Researcher: The target is a heat-shock protein from an unclassified Candidatus Omnitrophota bacterium, and the binder is a designed miniprotein.
Target sequence: MWRFIMENEILKPTVCPNVLVKHDDKNEGLDVEVDLPAVDKNKIDLTLGESGFCVYAERDDEKYEGCFHLAHLVNKNKAKAKYENGLLKFNVPFKESIKEKNIRIE
Starting binder sequence: GEDDLLLQLAKAKTEEEAYEVLKKLFELKFGKEAKNYDEKIKLAAKNPISFKEFIKENKIKEINIIKPDGGKSVKVKVEDPRKFMKELFEVDAQ

The two are predicted to dock like this:
């Protein structure tokens, strides 16, 4: 297999998408936005752990690939995601709350 | 110094080990005021352990650390654990 053919097949560059992370309005979790312009939403691969996530996506002329650290432990099983207007948006709650709980007395 | 503590943090295998190293890092940066950060240190100590598992499970070679002020993320190779822990500590200490 010679180099020109392999380079032609690999000319689709891989880039790390831009990411913005914020605490949500109630400070109970993280709101995450990933810039994924012009991708097929049904082919976005979002892998979420308790302290990081990886995203993979592809469009006609670029591949998006990146893994990111999250500064908070999150409850990965309660993430909610949507893709609109070139943005993958998801919210994920924190895994642990330091807040006290009010105990109801029967 | 800081560099030695960051390497120790990268090598920590338990939350207790991570906590003790983070405590020393905060004392180095904040002196006696470091005691005011004890709950933050306890929370931060859980993250390095969970994250090492995430890296291993997903065979990650490079990781991006997201800056809280909206700046571009910093890409760090997993094989350079001191730089990785330095970036994390600076985020945690803000």
Every structure and every outcome discussed here is a computer prediction, not a laboratory measurement, so whether any of these designs really binds is unknown.

Researcher: The first trial makes two mutations together: alanine in place of Ile63, on the binder's first strand, and lysine in place of Leu88, on its fourth helix. Do they favour or disfavour binding?

Modeller: They are predicted to disfavour it strongly, so the working design stays as it is. In that design, Ile63 packs against the target's Cys67, Phe68 and His69, and Leu88 also rests on His69. The variant's complex is not predicted with confidence, so its new contacts can't be read. A likely reason is lost greasy surface, with one side chain cut short and the other given a charge, but the pair can't be separated.

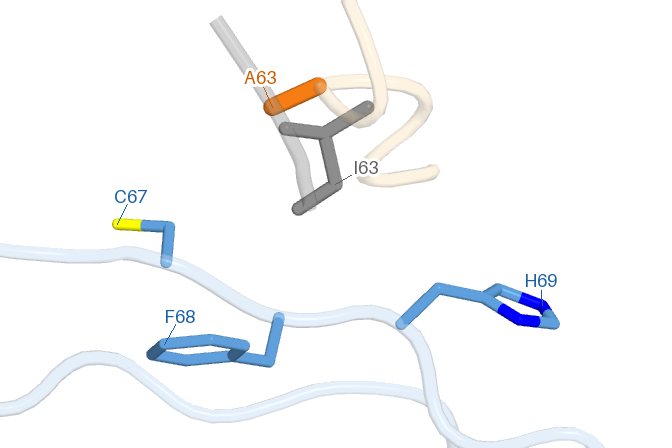
Alanine in place of Ile63, with the old side chain in gray, the new one in orange and the target's Cys67, Phe68 and His69 in blue. Only one of the repeated predictions is pictured each time, with dashes for its possible hydrogen bonds; the text follows the consensus of the predictions, so the two can differ.

Researcher: Next is threonine in place of Ile60, in the loop after the binder's third helix. Is the binder improved by it?

Modeller: It appears not; predicted binding is far worse, and the mutation is dropped. Ile60 packs on the target's Cys54 and Cys67. With threonine, the model no longer settles on a reliable complex. Threonine is smaller and more polar, which probably suits this greasy contact poorly.

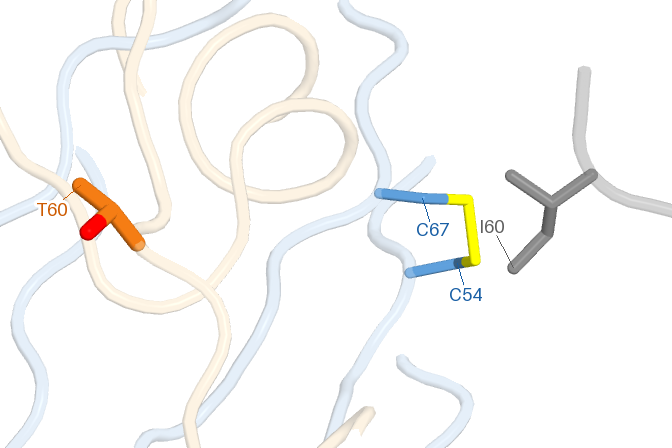
Threonine in place of Ile60, shown with the target's Cys54 and Cys67.

Researcher: How does isoleucine in place of Lys75, on the binder's second strand, compare with the working design in predicted affinity?

Modeller: It falls far short, so Lys75 stays. The lysine only grazes the target's Cys16, and the isoleucine variant gives no dependable placement to compare. So slight a contact doesn't explain so large a predicted loss.

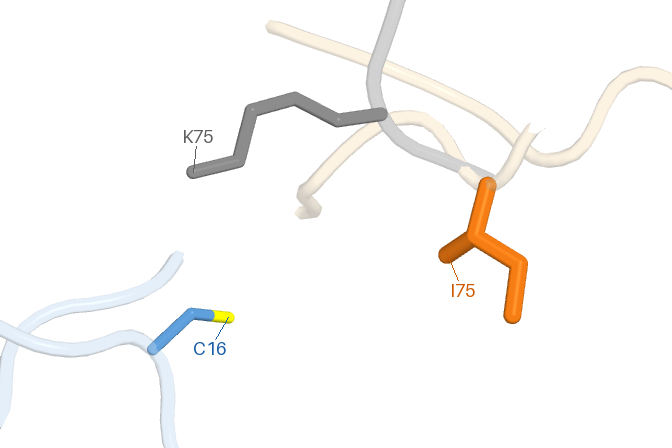
Isoleucine in place of Lys75, shown with the target's Cys16.

Researcher: Is the target expected to be bound less tightly with leucine in place of Ser50, on the third helix?

Modeller: No, about equally tightly, and the working design is kept. Ser50 hydrogen-bonds to the target's Ser51. Leucine gives that up and packs on the target's Leu73 instead. Elsewhere, binder Asn47 loses its hydrogen bond to the backbone of the target's Leu70, and Ile63 loses its packing on His69. The new greasy contact may roughly offset these losses.

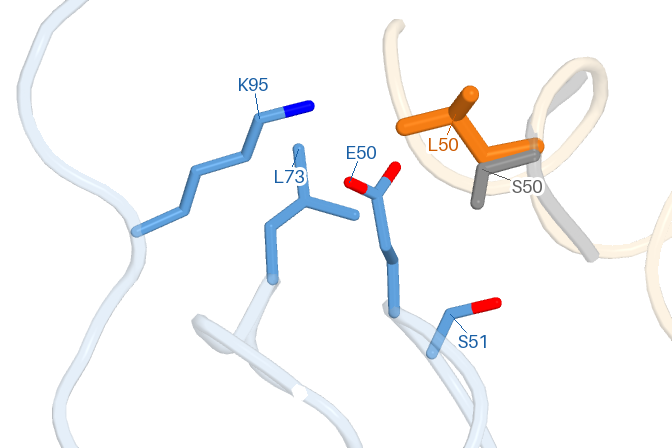
Leucine in place of Ser50, shown with the target's Glu50, Ser51, Leu73 and Lys95.

Researcher: The next trial pairs leucine in place of Asn58, on the third helix, with arginine in place of Glu62, on the first strand. Do they favour binding?

Modeller: No, they are predicted to disfavour it strongly, and neither is carried forward. Asn58 lightly touches the target's Thr47, and Glu62 lightly touches Cys67. The variant's complex is too uncertain to show what replaces those touches. One mutation swaps a polar side chain for a greasy one and the other reverses a charge, but the trial can't say which matters.

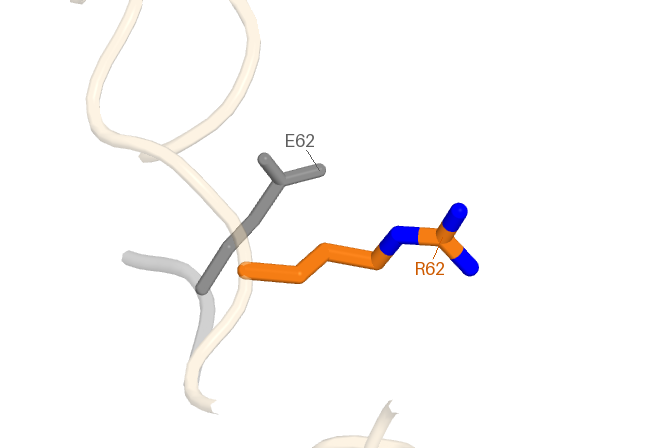
Arginine in place of Glu62, with no target residue close enough to be drawn.

Researcher: Now tyrosine in place of Asn58, together with leucine in place of Val91 on the fourth helix. Is the binder improved?

Modeller: It appears not; predicted binding is far worse, and both are set aside. Asn58 has its light touch on the target's Thr47, and Val91 a similar one on Ala71. Again the predicted complex is unreliable. Both new side chains are larger, so crowding is possible, though the blame can't be assigned to either.

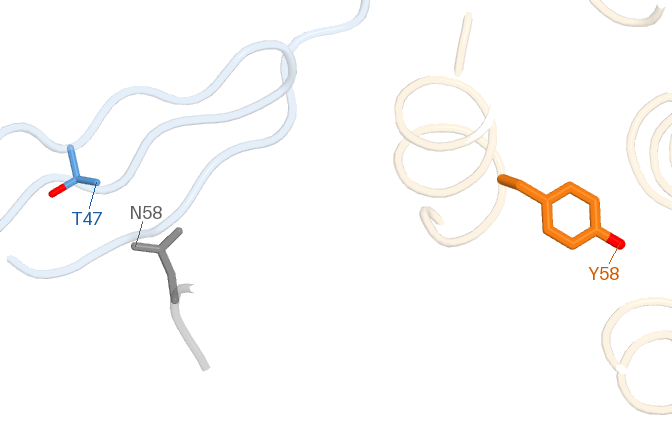
Tyrosine in place of Asn58, shown with the target's Thr47.

Researcher: How does the double variant with valine in place of Ile66 and arginine in place of Lys72, both in loops, compare with the working design?

Modeller: It is predicted to match it closely, so the working design doesn't change. Ile66 packs on the target's Val21 and Phe68; the shorter valine keeps only Phe68. Residue 72 has no steady contact with the target as either lysine or arginine. Binder Ile63 also loses its packing on His69. Valine is still greasy, which may be why the change costs so little.

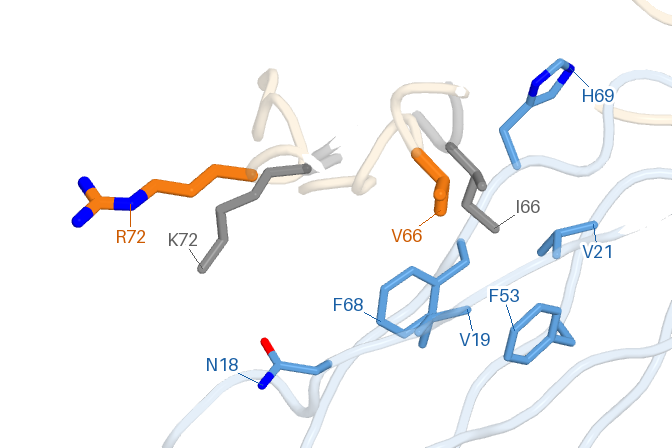
Valine in place of Ile66 and arginine in place of Lys72, shown with the target's Asn18, Val19, Val21, Phe53, Phe68 and His69.

Researcher: Will the target be bound less tightly with valine in place of Ile63, this time as a single mutation?

Modeller: No, more tightly, according to the prediction. Valine 63 joins the working design. Isoleucine packs on the target's Cys67, Phe68 and His69, while valine only brushes the same three residues. The contacts therefore don't explain the gain. They do show that this strand position can stay greasy with a slightly smaller side chain.

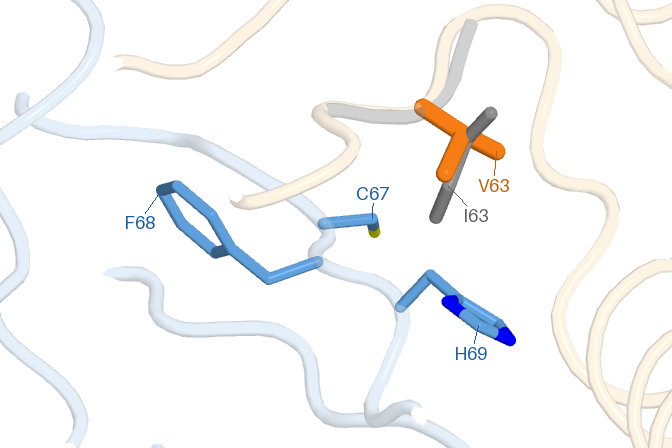
Valine in place of Ile63, shown with the target's Cys67, Phe68 and His69.

Researcher: With Val63 in place, threonine in place of Ile60 is tried again. Does it favour or disfavour binding now?

Modeller: It is still predicted to disfavour binding strongly, so Ile60 remains. Its packing on the target's Cys54 and Cys67 is the same as before, and the threonine variant again lacks a trustworthy complex. The smaller, more polar side chain probably remains a poor replacement here, whichever residue sits at 63.

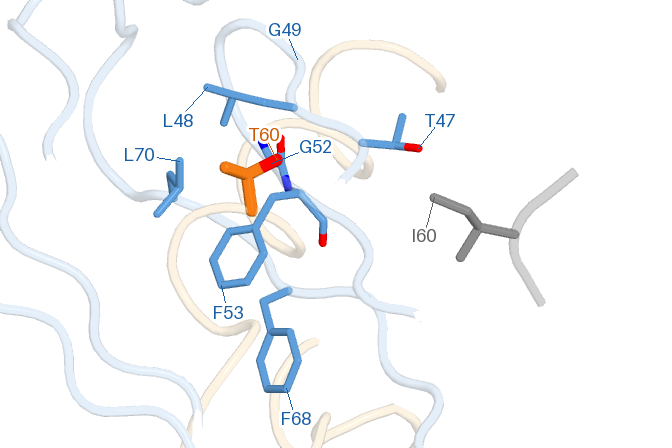
Threonine in place of Ile60, shown with the target's Thr47, Leu48, Gly49, Gly52, Phe53, Phe68 and Leu70.

Researcher: Two third-helix mutations come next: alanine in place of Lys46 and threonine in place of Asn58. Is the binder improved by them?

Modeller: It appears not; predicted binding is far worse, and the working design stands. Lys46 packs on the target's Leu73 and forms a salt bridge with Glu96, while Asn58 just touches Thr47. No reliable contacts can be read for the variant. Alanine can't form that salt bridge, which may contribute, but the change at Asn58 could matter too.

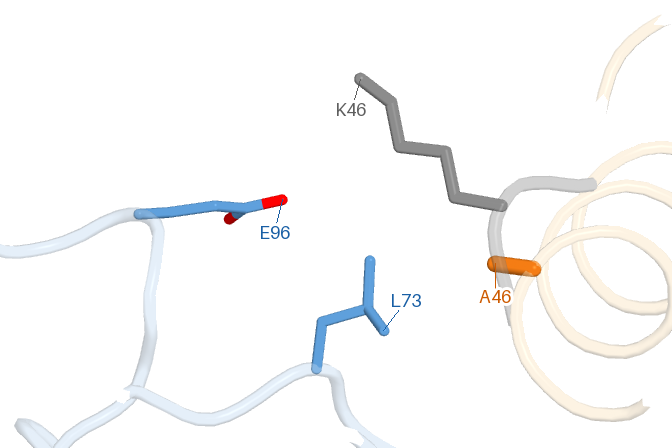
Alanine in place of Lys46, shown with the target's Leu73 and Glu96.

Researcher: How does tyrosine in place of Lys75 compare with the working design?

Modeller: It falls far short in predicted affinity, and Lys75 is retained. As before, the lysine makes only a faint contact with the target's Cys16, and the variant's complex is not confidently placed. Isoleucine and tyrosine both remove the lysine's positive charge, which may matter, but the contacts show no partner for it.

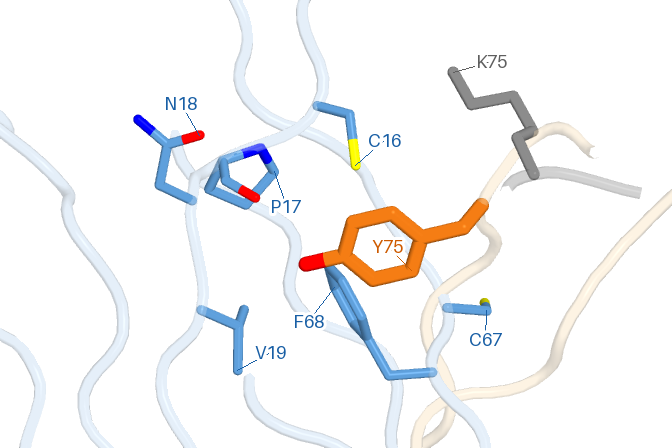
Tyrosine in place of Lys75, shown with the target's Cys16, Pro17, Asn18, Val19, Cys67 and Phe68.

Researcher: Is the target expected to be bound less tightly with tyrosine in place of Phe54, on the third helix?

Modeller: Yes, less tightly, so Phe54 stays. Phenylalanine packs on the target's Gly49, Gly52, Phe53 and Cys54. Tyrosine keeps the two glycines but loses Phe53 and Cys54. The added hydroxyl is polar, and probably fits less well in a greasy contact.

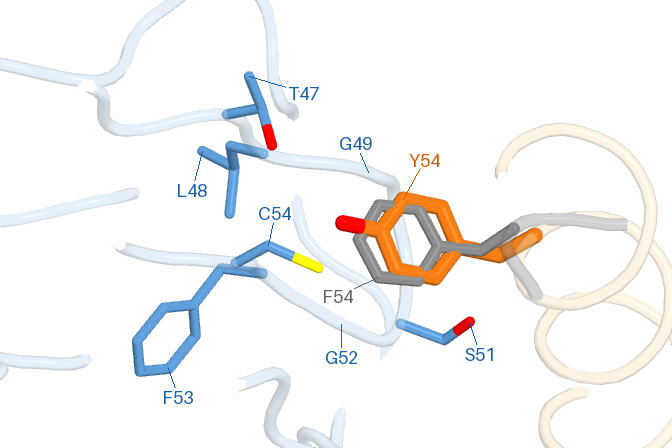
Tyrosine in place of Phe54, shown with the target's Thr47, Leu48, Gly49, Ser51, Gly52, Phe53 and Cys54.

Researcher: The next pair is leucine in place of Phe51, on the third helix, and aspartate in place of Asn64, on the first strand. Do they favour binding?

Modeller: No, they are predicted to disfavour it strongly, and neither is kept. Phe51 packs on the target's Ser51, Gly52 and His69, and its backbone hydrogen-bonds to Ser51. Asn64 pairs backbone to backbone with Cys67 and His69, its side chain hydrogen-bonds to the backbone of Cys67, and it packs on Phe68. The variant has no confident arrangement to set beside this. Losing an aromatic ring and adding a negative charge are both plausible causes, and the trial doesn't separate them.

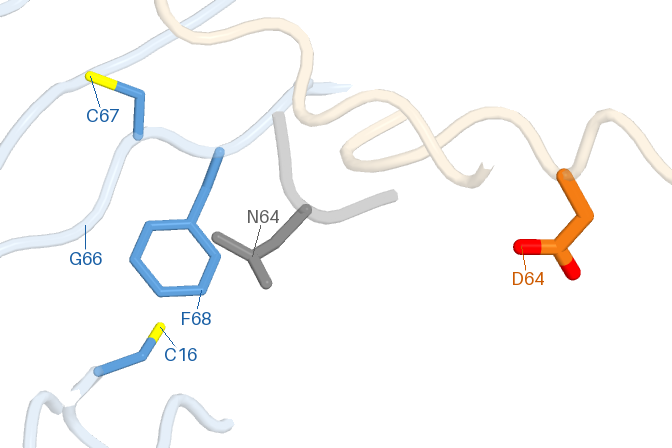
Aspartate in place of Asn64, shown with the target's Cys16, Gly66, Cys67 and Phe68.

Researcher: Now lysine in place of Glu53, on the third helix, with proline in place of Ser73, in a loop. Is the binder improved?

Modeller: It appears so; predicted binding is better, and both mutations enter the working design beside Val63. Neither position has steady contact with the target before or after. The one contact gained is elsewhere, where binder Val63 now packs on the target's Phe68. That is thin evidence for a cause, and the credit can't be divided between the two.

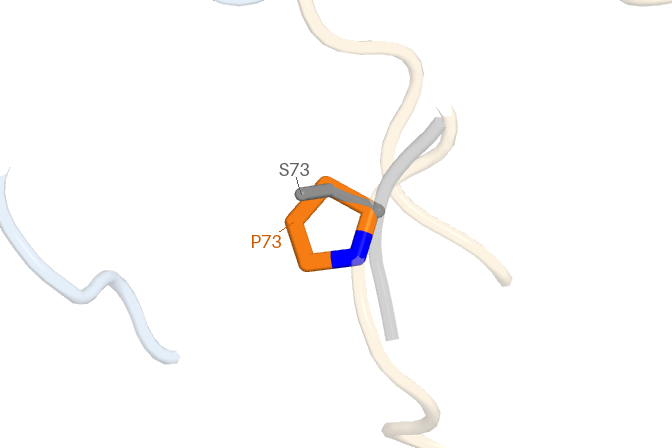
Proline in place of Ser73, with no target residue close enough to be drawn.

Researcher: How does leucine in place of Asp92, on the fourth helix, compare with the working design?

Modeller: It is predicted to outperform it by a wide margin, so Leu92 is carried forward with Val63, Lys53 and Pro73. Asp92 makes no steady contact, whereas leucine packs on the target's Ala71. Val63 loses its packing on Phe68 in the same model. Replacing a charge with a greasy side chain beside an alanine is a likely reason for the gain.

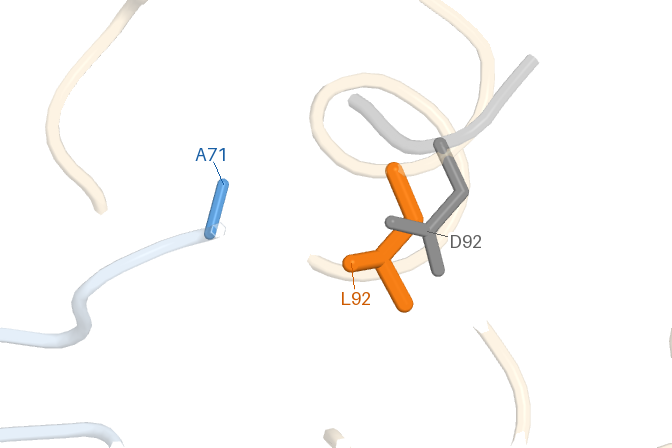
Leucine in place of Asp92, shown with the target's Ala71.

Researcher: Will the target be bound less tightly with two loop mutations, proline in place of Ile66 and isoleucine in place of Pro68?

Modeller: No, about equally tightly by prediction, so neither is adopted. Ile66 packs on the target's Val21 and Phe68; proline packs on Val21 and His69. Residue 68 goes from no steady contact to packing on Lys22, His23, Leu30 and His72. Binder Asp69 also gains a backbone pairing with Val21 and side-chain hydrogen bonds to His23 and its backbone, while Asn47 loses its hydrogen bond to the backbone of Ala71. The contacts don't explain why so many additions bring no predicted gain.

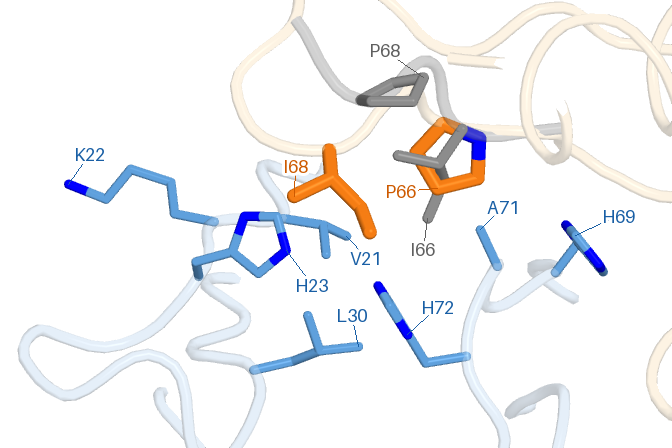
Proline in place of Ile66 and isoleucine in place of Pro68, shown with the target's Val21, Lys22, His23, Leu30, His69, Ala71 and His72.

Researcher: Taken alone, does proline in place of Ile66 favour or disfavour binding?

Modeller: It is predicted to do neither, and Ile66 stays in the working design. Proline again trades packing on the target's Phe68 for packing on His69 and keeps Val21. Both side chains are largely nonpolar, which may be why the exchange is close to even.

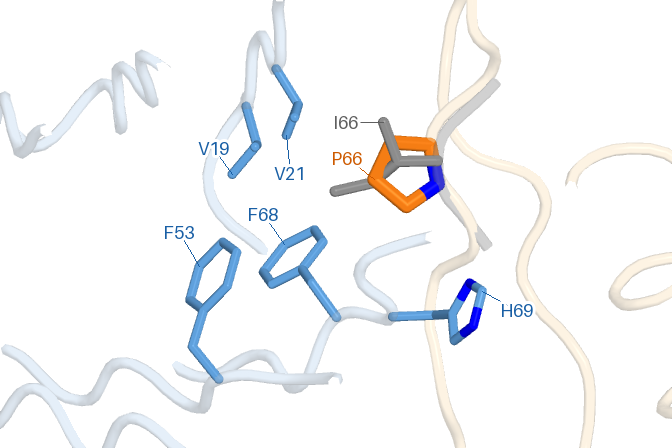
Proline in place of Ile66, shown with the target's Val19, Val21, Phe53, Phe68 and His69.

Researcher: Is the binder improved by tyrosine in place of Phe51?

Modeller: It appears not; predicted binding is far worse, and Phe51 is kept. In the current model, Phe51 packs on the target's Ser51, Gly52, Phe68 and His69. Tyrosine keeps all but Phe68, and the backbone hydrogen bond to Ser51 survives. Binder Ile65 also loses its packing on His69. The extra polar hydroxyl is probably unwelcome here, though the lost contacts look modest beside the size of the predicted drop.

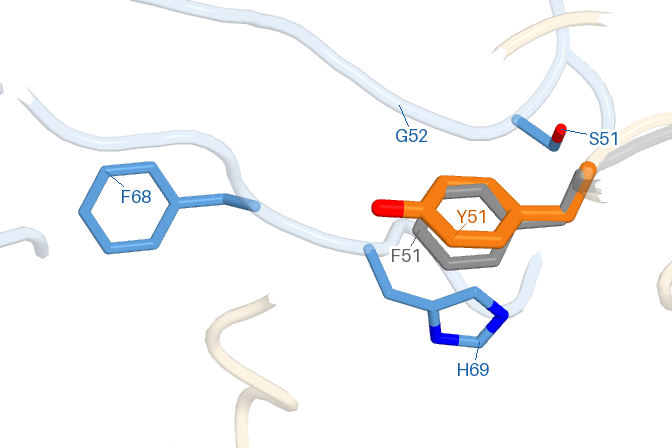
Tyrosine in place of Phe51, shown with the target's Ser51, Gly52, Phe68 and His69.

Researcher: How does alanine in place of Val91, on the fourth helix, compare with the working design?

Modeller: It is predicted to match it closely, so Val91 stays. Valine and alanine both just touch the target's Ala71. Asn47 loses its hydrogen bond to the backbone of that same residue. With so light a contact at 91, a smaller side chain probably has little to lose.

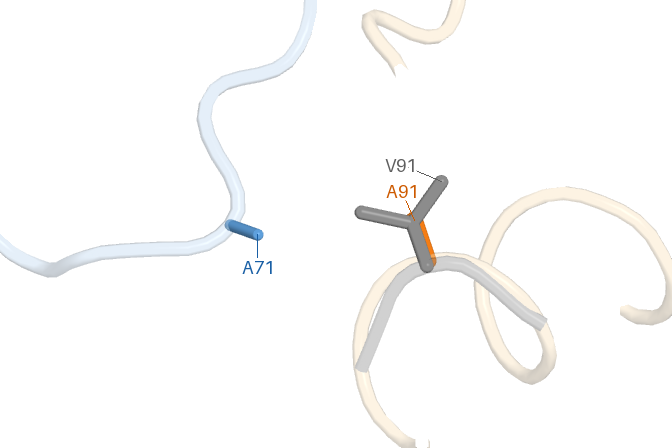
Alanine in place of Val91, shown with the target's Ala71.

Researcher: Which design is the overall best, then?

Modeller: The one carrying valine at 63, lysine at 53, proline at 73 and leucine at 92. It is predicted to bind far better than the starting design, and its modelled interface is confident.
Final binder sequence: GEDDLLLQLAKAKTEEEAYEVLKKLFELKFGKEAKNYDEKIKLAAKNPISFKKFIKENKIKEVNIIKPDGGKPVKVKVEDPRKFMKELFEVLAQ

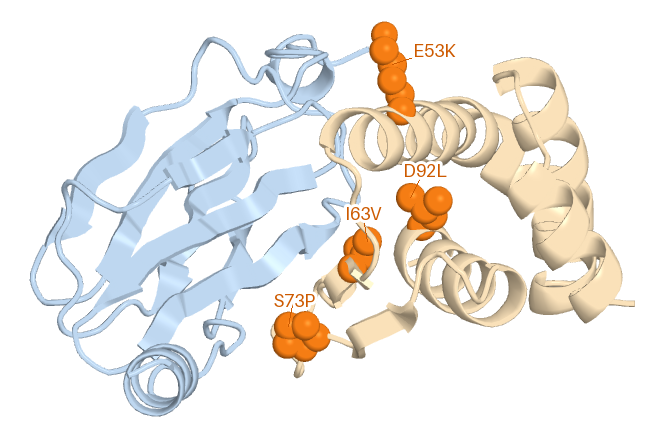
The whole final complex, with the target in pale blue, the binder in pale orange and the side chains that differ from the start as orange spheres.

Researcher: What does this target want from a binder?

Modeller: The predictions favor a greasy, partly aromatic face on the third helix and the loop after it. Phe51 and Phe54 should stay phenylalanine, since tyrosine is predicted to be worse at both, and Ile60 should not become threonine. Position 63 suits valine. Alanine there was tried only alongside a charge at Leu88, so that failure can't be pinned on either.

Researcher: And the polar positions?

Modeller: Asn64 pairs with the target's strand at Cys67 and His69, and Asn47 hydrogen-bonds to His69 and to the backbone of Leu70 and Ala71. Keeping both is sensible, though Asn47 was never mutated and Asn64 changed only together with Phe51. Lys75 is best left alone: two replacements are predicted to be far worse, for unclear reasons. Caution also applies to Lys46 and Asn58, whose changes always came in pairs.

Researcher: Where is there freedom, and where is there room to gain?

Modeller: Position 50 accepts serine or leucine, position 66 accepts isoleucine or proline and probably valine, and position 91 accepts alanine. The clearest single gain is at 92, where a greasy leucine meets the target's Ala71 and a charged aspartate finds no partner. Lysine 53 and proline 73 help as a pair, without touching the target. Above all, the predictions favor avoiding added polarity where the binder packs on Phe53, Cys54, Cys67 and Phe68, and they warn that extra contacts alone don't guarantee a better design.